Engineer: The binder covers a patch of helices and loops on a ParB/Sulfiredoxin domain-containing protein, where basic side chains lie alongside hydrophobic ones.

The target is: MSWAEEDVRLVPVEWLKAHEEIKPKNMEKLLEMTLRWDGFTKPLIADKATGTILDGHHRYAVAQRLELARIPVLCIDYLQDDSVELELWPASDLESITKQDVIDMALSSNLYPPKTTRHRISDHLPPIHVSLERLSLLTPSQPGANEL

The starting minibinder, of 64 residues, is: MKNDKPVKEATFDEAVEEMQEVLEDVDGSEYSYKEVAYAMALLMGREDYKEEFADKLKELEAAQ

Predicted starting complex, target first:
């Protein structure tokens, strides 16, 4: 599957649900880079039905630290999309994991330890740049393409 | 000449690879060469690499 820049949506940050802890030192380094680049250059990936973050937890934490209104996301049908593969990192304590387990964790307000899940996507994400100024705007509250 | 790498072009490729390693370690996500090169080209804006960045961006976008 191949995505274009027009498939990236600016969604409300509070709509997203994390399922995995971040490493605070890594978030601070990414924040410094994000400020230098004035924005995000890679979309997060999330389940469109639930807002479960599949990839981009540190970028999510940066957006929260900066108090951004929105964040760039590719929303996919996680449970039905076979091109998105879920794996466990070798160091995780879990024996197995399903896509539903990831969603359940996100909705439970609990978090796996860092480096528990790894999502492999079979195609390239589009190159993007969305400025911090744009991500700070309180524009239409509905997720979608109306703003563009 | 397609296999020749001028010193300036080799330096750009090396910078992209260095940044890719940093980003993957810090962000915890996989980054493609294209994602890193695009971000660097957009944000660095360096005059001494301006034409090289423009040529690299065209090459990377054509490979999409």
């Amino acid at each position: 599957m191949s995505w274009a820049e027009e498939d990236v949506r600016l969604v409300p940050v509070e709509w997203l649900k994390a399922h995995e802890e971040i490493k605070p030192k890594n978030m601070e380094k990414l924040l410094e880079m994000t400020l230098r680049w004035d924005g995000f250059t890679k979309p997060l990936i999330a389940d469109k039905a639930t807002g479960t973050i599949l990839d981009g937890h540190h970028r999510y934490a940066v957006a929260q630290r900066l108090e951004l209104a929105r964040i760039p996301v590719l929303c996919i049908d996680y449970l039905q999309d076979d091109s998105v593969e879920l794996e466990l990192w070798p160091a995780s304590d879990l024996e197995s994991i399903t896509k539903q387990d990831v969603i359940d964790m996100a909705l439970s307000s609990n978090l796996y330890p860092p480096k528990t899940t790894r999502h492999r996507i079979s195609d390239h994400l589009p190159p993007i740049h969305v400025s911090l100024e744009r991500l700070s705007l309180l524009t239409p509250s509905q997720p979608g393409a109306n703003e563009l | 000449m397609k296999n020749d790498k001028p010193v300036k072009e080799a330096t750009f490729d090396e910078a992209v690879e260095e940044m890719q390693e940093v980003l993957e370690d810090v962000d915890g996500s996989e980054y493609s060469y294209k994602e890193v090169a695009y971000a660097m080209a957009l944000l660095m804006g360096r005059e001494d690499y301006k034409e090289e960045f423009a040529d690299k961006l065209k090459e990377l976008e054509a490979a999409q």

How do they meet?

Analyst: Every structure and outcome here is a computer prediction, with nothing measured. Binder L23, A39 and L43 rest against target W37, while binder D27 and E35 form salt bridges with target R59 and K42, respectively. Each variant is compared with the reference, the best design so far.

Engineer: What does E35L do, in the binder's second helix?

Analyst: It ranks far worse. Glutamate lies against target K42 and pairs with its charge. Leucine cannot make that salt bridge, which may be why no reliable pose emerges.

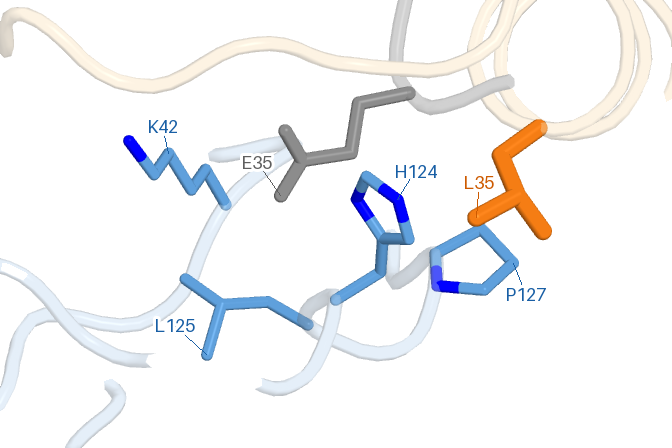
E35L, with the old side chain gray, the new one orange, and target K42, H124, L125 and P127 blue. In every panel, a dashed line is a polar contact in that particular model; a bond that most other predictions lack is treated as absent in the text.

Engineer: And E35R?

Analyst: This is computed to be strongly unfavorable. The binder's placement is uncertain, but arginine would put a positive charge where target K42 had an acidic partner.

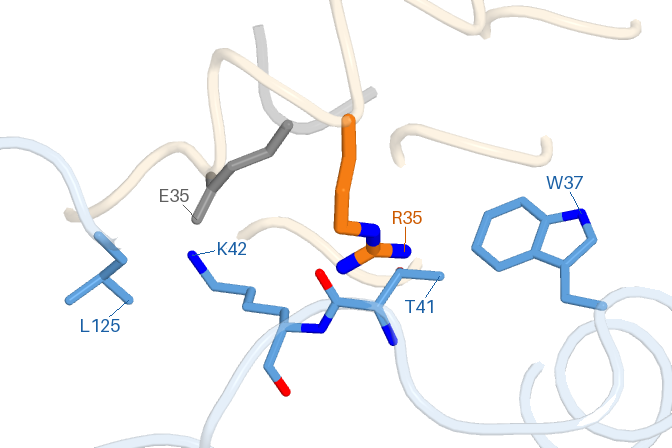
E35R laid onto the reference pose, near target W37, T41 and K42.

Engineer: What about L43P, further along that helix?

Analyst: It ranks worse, with no dependable pose. Leucine leans on target W37, and proline, lacking a backbone amide hydrogen, may distort the helix there.

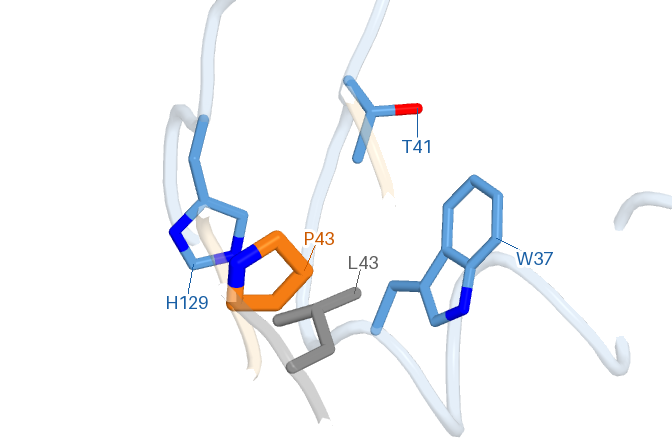
L43P with target W37, T41 and H129.

Engineer: How does E35Y fare?

Analyst: It is predicted to be deleterious. The complex is poorly defined, and the aromatic ring apparently cannot replace glutamate's attraction to target K42.

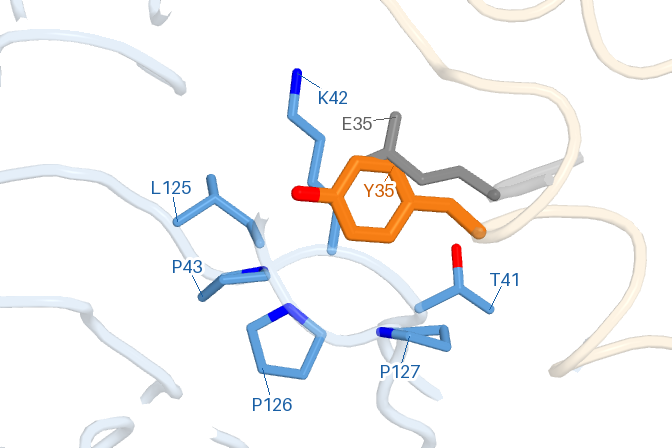
E35Y with target K42, L125 and P127.

Engineer: And D27I, in the loop after the first helix?

Analyst: That ranks much worse. Aspartate touches target L30, makes a backbone hydrogen bond with H58 and pairs with R59. Isoleucine removes the charge and might strain the loop, though no trustworthy pose shows this.

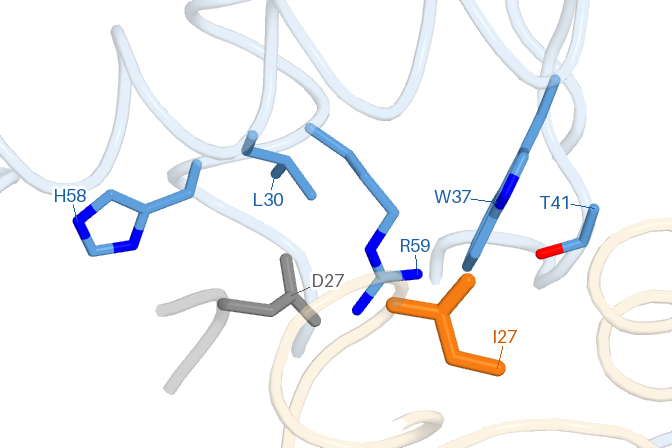
D27I laid onto the reference pose, near target L30, H58 and R59.

Engineer: What happens with E35K?

Analyst: It is computed to be highly unfavorable, and the binder finds no settled position. As with arginine, repulsion from target K42 plausibly replaces the salt bridge.

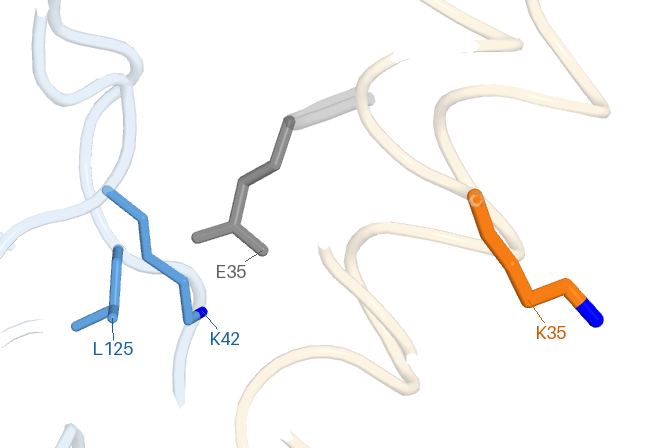
E35K laid onto the reference pose, beside target K42 and L125.

Engineer: And E30R, in the binder's loop?

Analyst: The variant ranks far worse. Glutamate's hydrogen bond to target K42 is a backbone one, so it hardly explains the loss. Added positive charge may suit this basic patch poorly, but the new pose is too uncertain to tell.

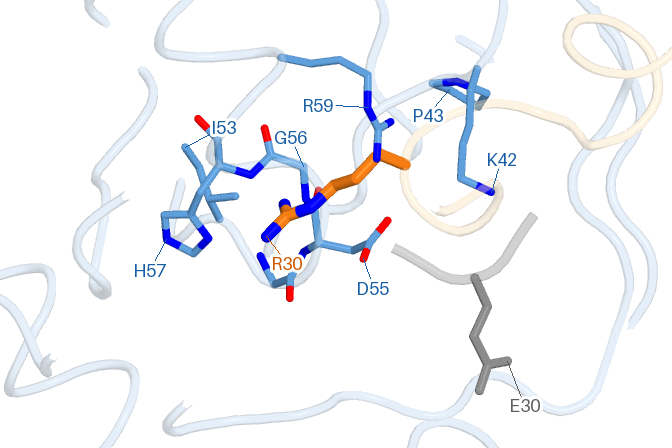
E30R laid onto the reference pose, near target K42, D55 and R59.

Engineer: What does E35D give?

Analyst: It ranks worse. Aspartate keeps the salt bridge with target K42 but no longer packs against it, suggesting that length matters as well as charge.

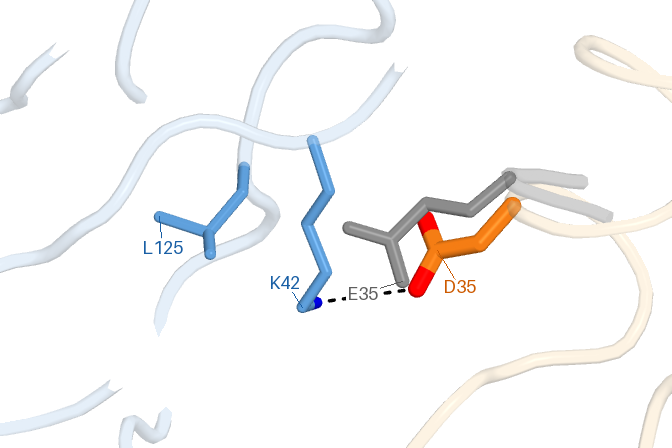
E35D beside target K42 and L125.

Engineer: How about M40Y, in the second helix?

Analyst: It ranks far better and becomes the reference. Methionine has no consistent contact with the target, whereas tyrosine lies against target W37 and hydrogen-bonds to it. An aromatic ring with a polar tip plausibly suits tryptophan, although the binder also changes pose, so the gain may extend beyond this pair.

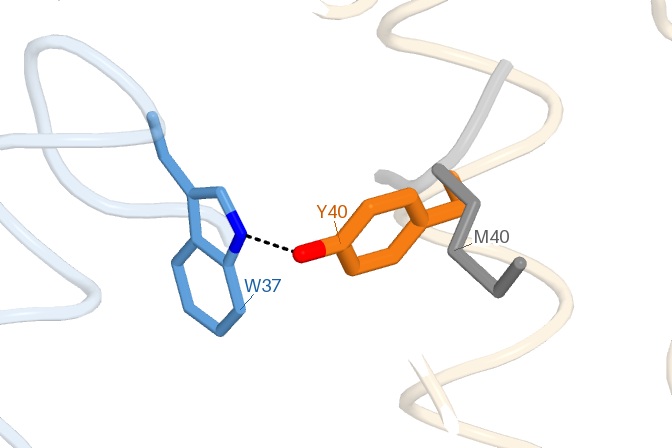
M40Y beside target W37.

Engineer: With Y40 carried forward, what does E30V do?

Analyst: It is predicted to be strongly deleterious. In the new reference, binder E30 also touches and hydrogen-bonds to target H58. Valine keeps the backbone bond to target K42 but leaves H58 for R118 and R120 in a different pose. A polar side chain may help seat this loop.

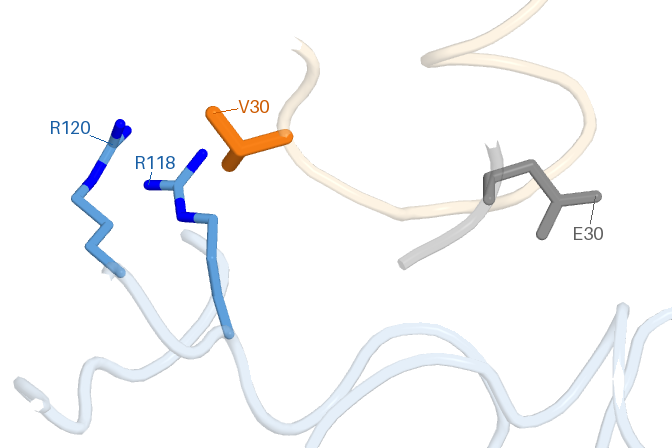
E30V near target R118 and R120, with the old binder laid onto the new pose.

Engineer: And E35Q?

Analyst: That ranks much worse. Glutamine touches target K42 and P127 in an altered pose, but the salt bridge is gone. Since it is nearly glutamate's size, the missing charge is the likely cause.

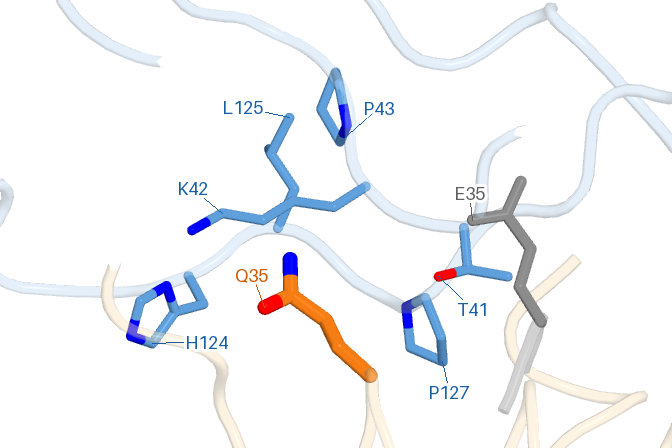
E35Q near target K42 and P127, with the old binder laid onto the new pose.

Engineer: What comes of L43F?

Analyst: The substitution is computed to be very unfavorable. Leucine now contacts target W37 and H129. Phenylalanine keeps both and adds T41, yet binder Y38 loses target P127. The larger ring may prevent the helix from sitting closely.

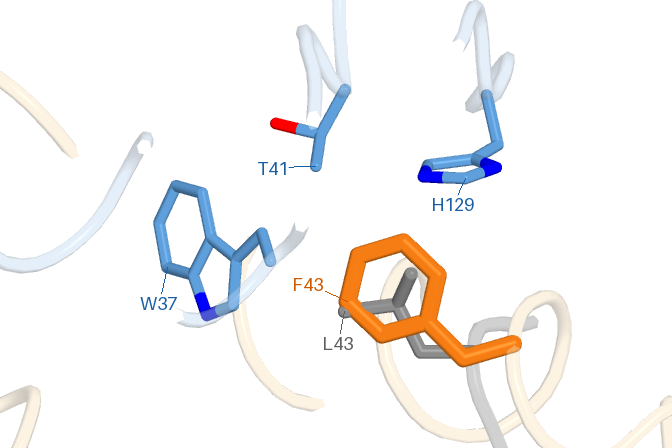
L43F with target W37, T41 and H129.

Engineer: And L43A?

Analyst: It is predicted to be beneficial, and joins M40Y in the reference. Alanine keeps target W37 and gives up H129, while binder Y40 loses its hydrogen bond to W37. Elsewhere, binder N3 meets target R36, binder D25 forms a salt bridge with target K29, and binder D27 hydrogen-bonds to target N26. A smaller side chain perhaps lets the binder settle into these contacts.

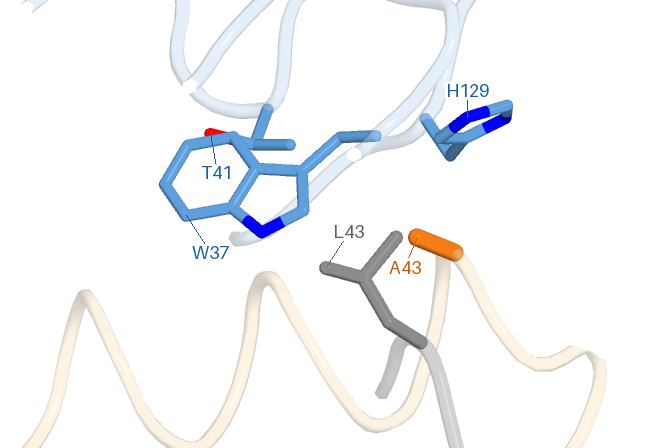
L43A with target W37, T41 and H129.

Engineer: What about E52H, in the third helix?

Analyst: It ranks far worse. The pose changes, but neither residue steadily touches the target, so the contacts leave this unexplained.

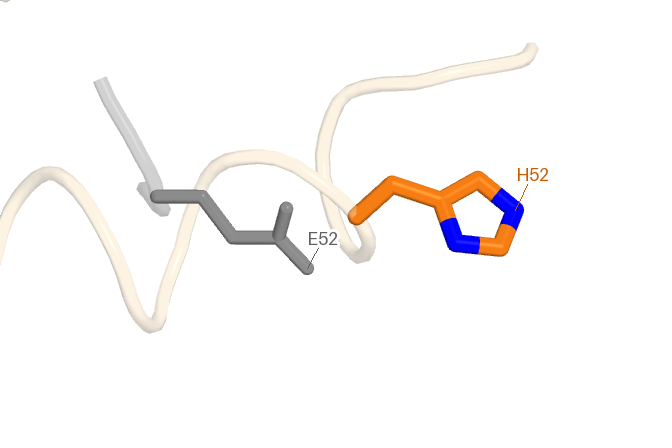
E52H, with the old binder laid onto the new pose and no target residue close enough to draw.

Engineer: How does E30D compare?

Analyst: It is predicted to be about neutral, so binder E30 stays. Aspartate keeps the backbone bond to target K42 and trades the contacts with target H58 for packing against L30. Set beside valine and arginine, this suggests that acidity matters more than reaching H58.

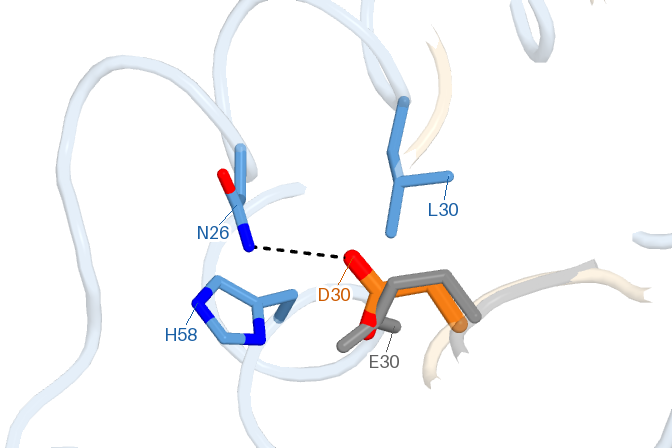
E30D with target N26, L30 and H58.

Engineer: And E18A, in the first helix?

Analyst: This is computed to be strongly unfavorable. Glutamate forms a salt bridge with target R36, and alanine makes no lasting contact. Binder N3 and K5 also lose R36, and binder D25 exchanges its salt bridge with target K29 for a backbone hydrogen bond. The acid seems to organize this edge of the interface.

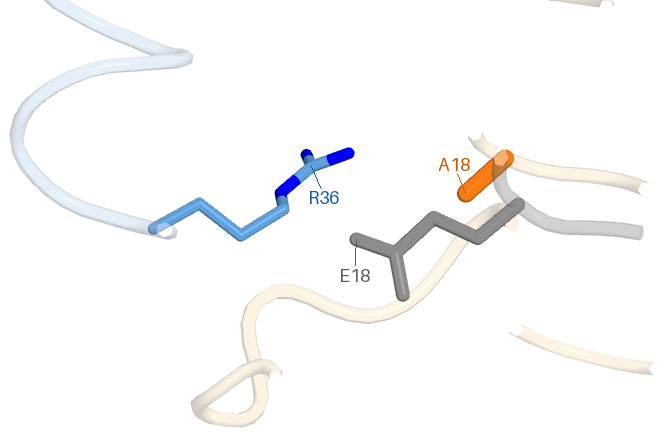
E18A beside target R36.

Engineer: What does V7P do, in the binder's N-terminal loop?

Analyst: It ranks much worse. Proline touches target R36 as valine does. That arginine loses binder N3 but gains packing from E18 and a hydrogen bond from Y40. These exchanges do not clearly explain the drop, though proline may restrict the loop's shape.

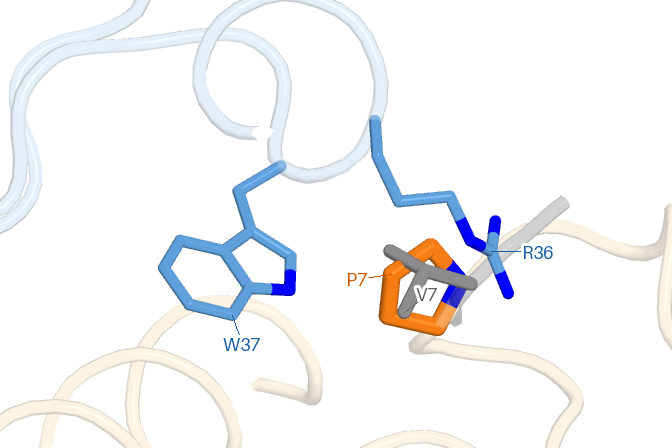
V7P with target R36 and W37.

Engineer: And K50L, in the third helix?

Analyst: It ranks about the same and is not kept. Lysine only grazes target P127 and leucine has no stable contact, so there is probably little to lose.

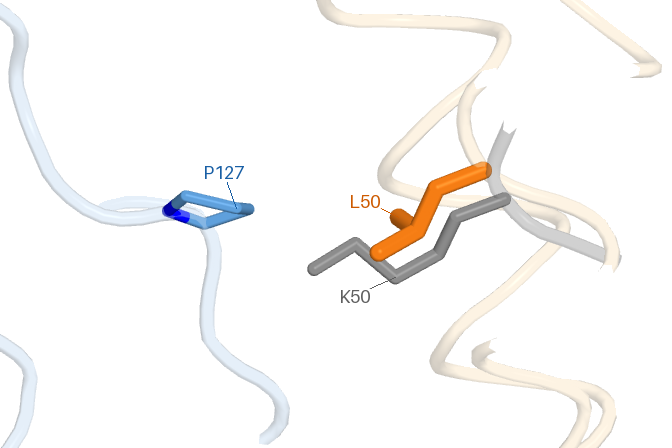
K50L near target P127.

Engineer: Which design is best overall?

Analyst: M40Y/L43A, which ranks far better than the start and has a confidently predicted interface.

Its sequence is: MKNDKPVKEATFDEAVEEMQEVLEDVDGSEYSYKEVAYAYALAMGREDYKEEFADKLKELEAAQ

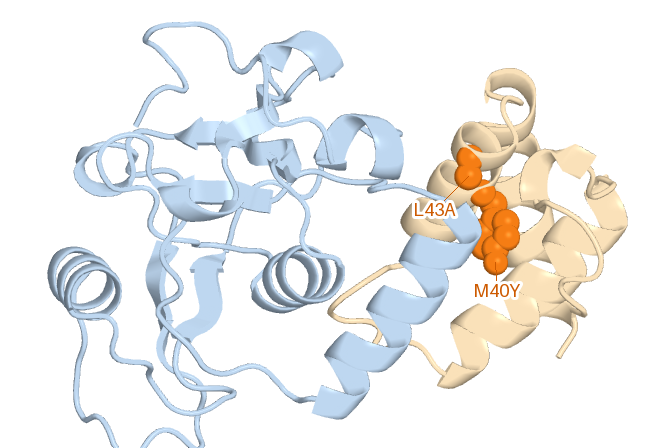
The final complex, with the target pale blue, the binder pale orange, and binder Y40 and A43 as orange spheres.

Engineer: What does this target want from a binder?

Analyst: The predictions favor close packing around target W37, supplied by binder Y31, A39, Y40 and A43. Tyrosine is preferred to methionine at binder position 40, and small, helix-friendly alanine at 43. Binder V22 and V26 cover target M33, and binder Y38 and L42 cover target P127, though no variant tests those positions.

Around this center, they favor acids facing the target's basic residues. Binder position 35 needs glutamate's charge and apparently its reach for target K42, and binder E18 pairs with target R36. Binder position 30 accepts either acid, while D27 is preferred to isoleucine, at least in the starting design.

They disfavor neutralizing or reversing those charges, phenylalanine at binder position 43, and proline at 7 or 43. The large predicted loss with E52H also warns against assuming that a position without target contacts is free to change.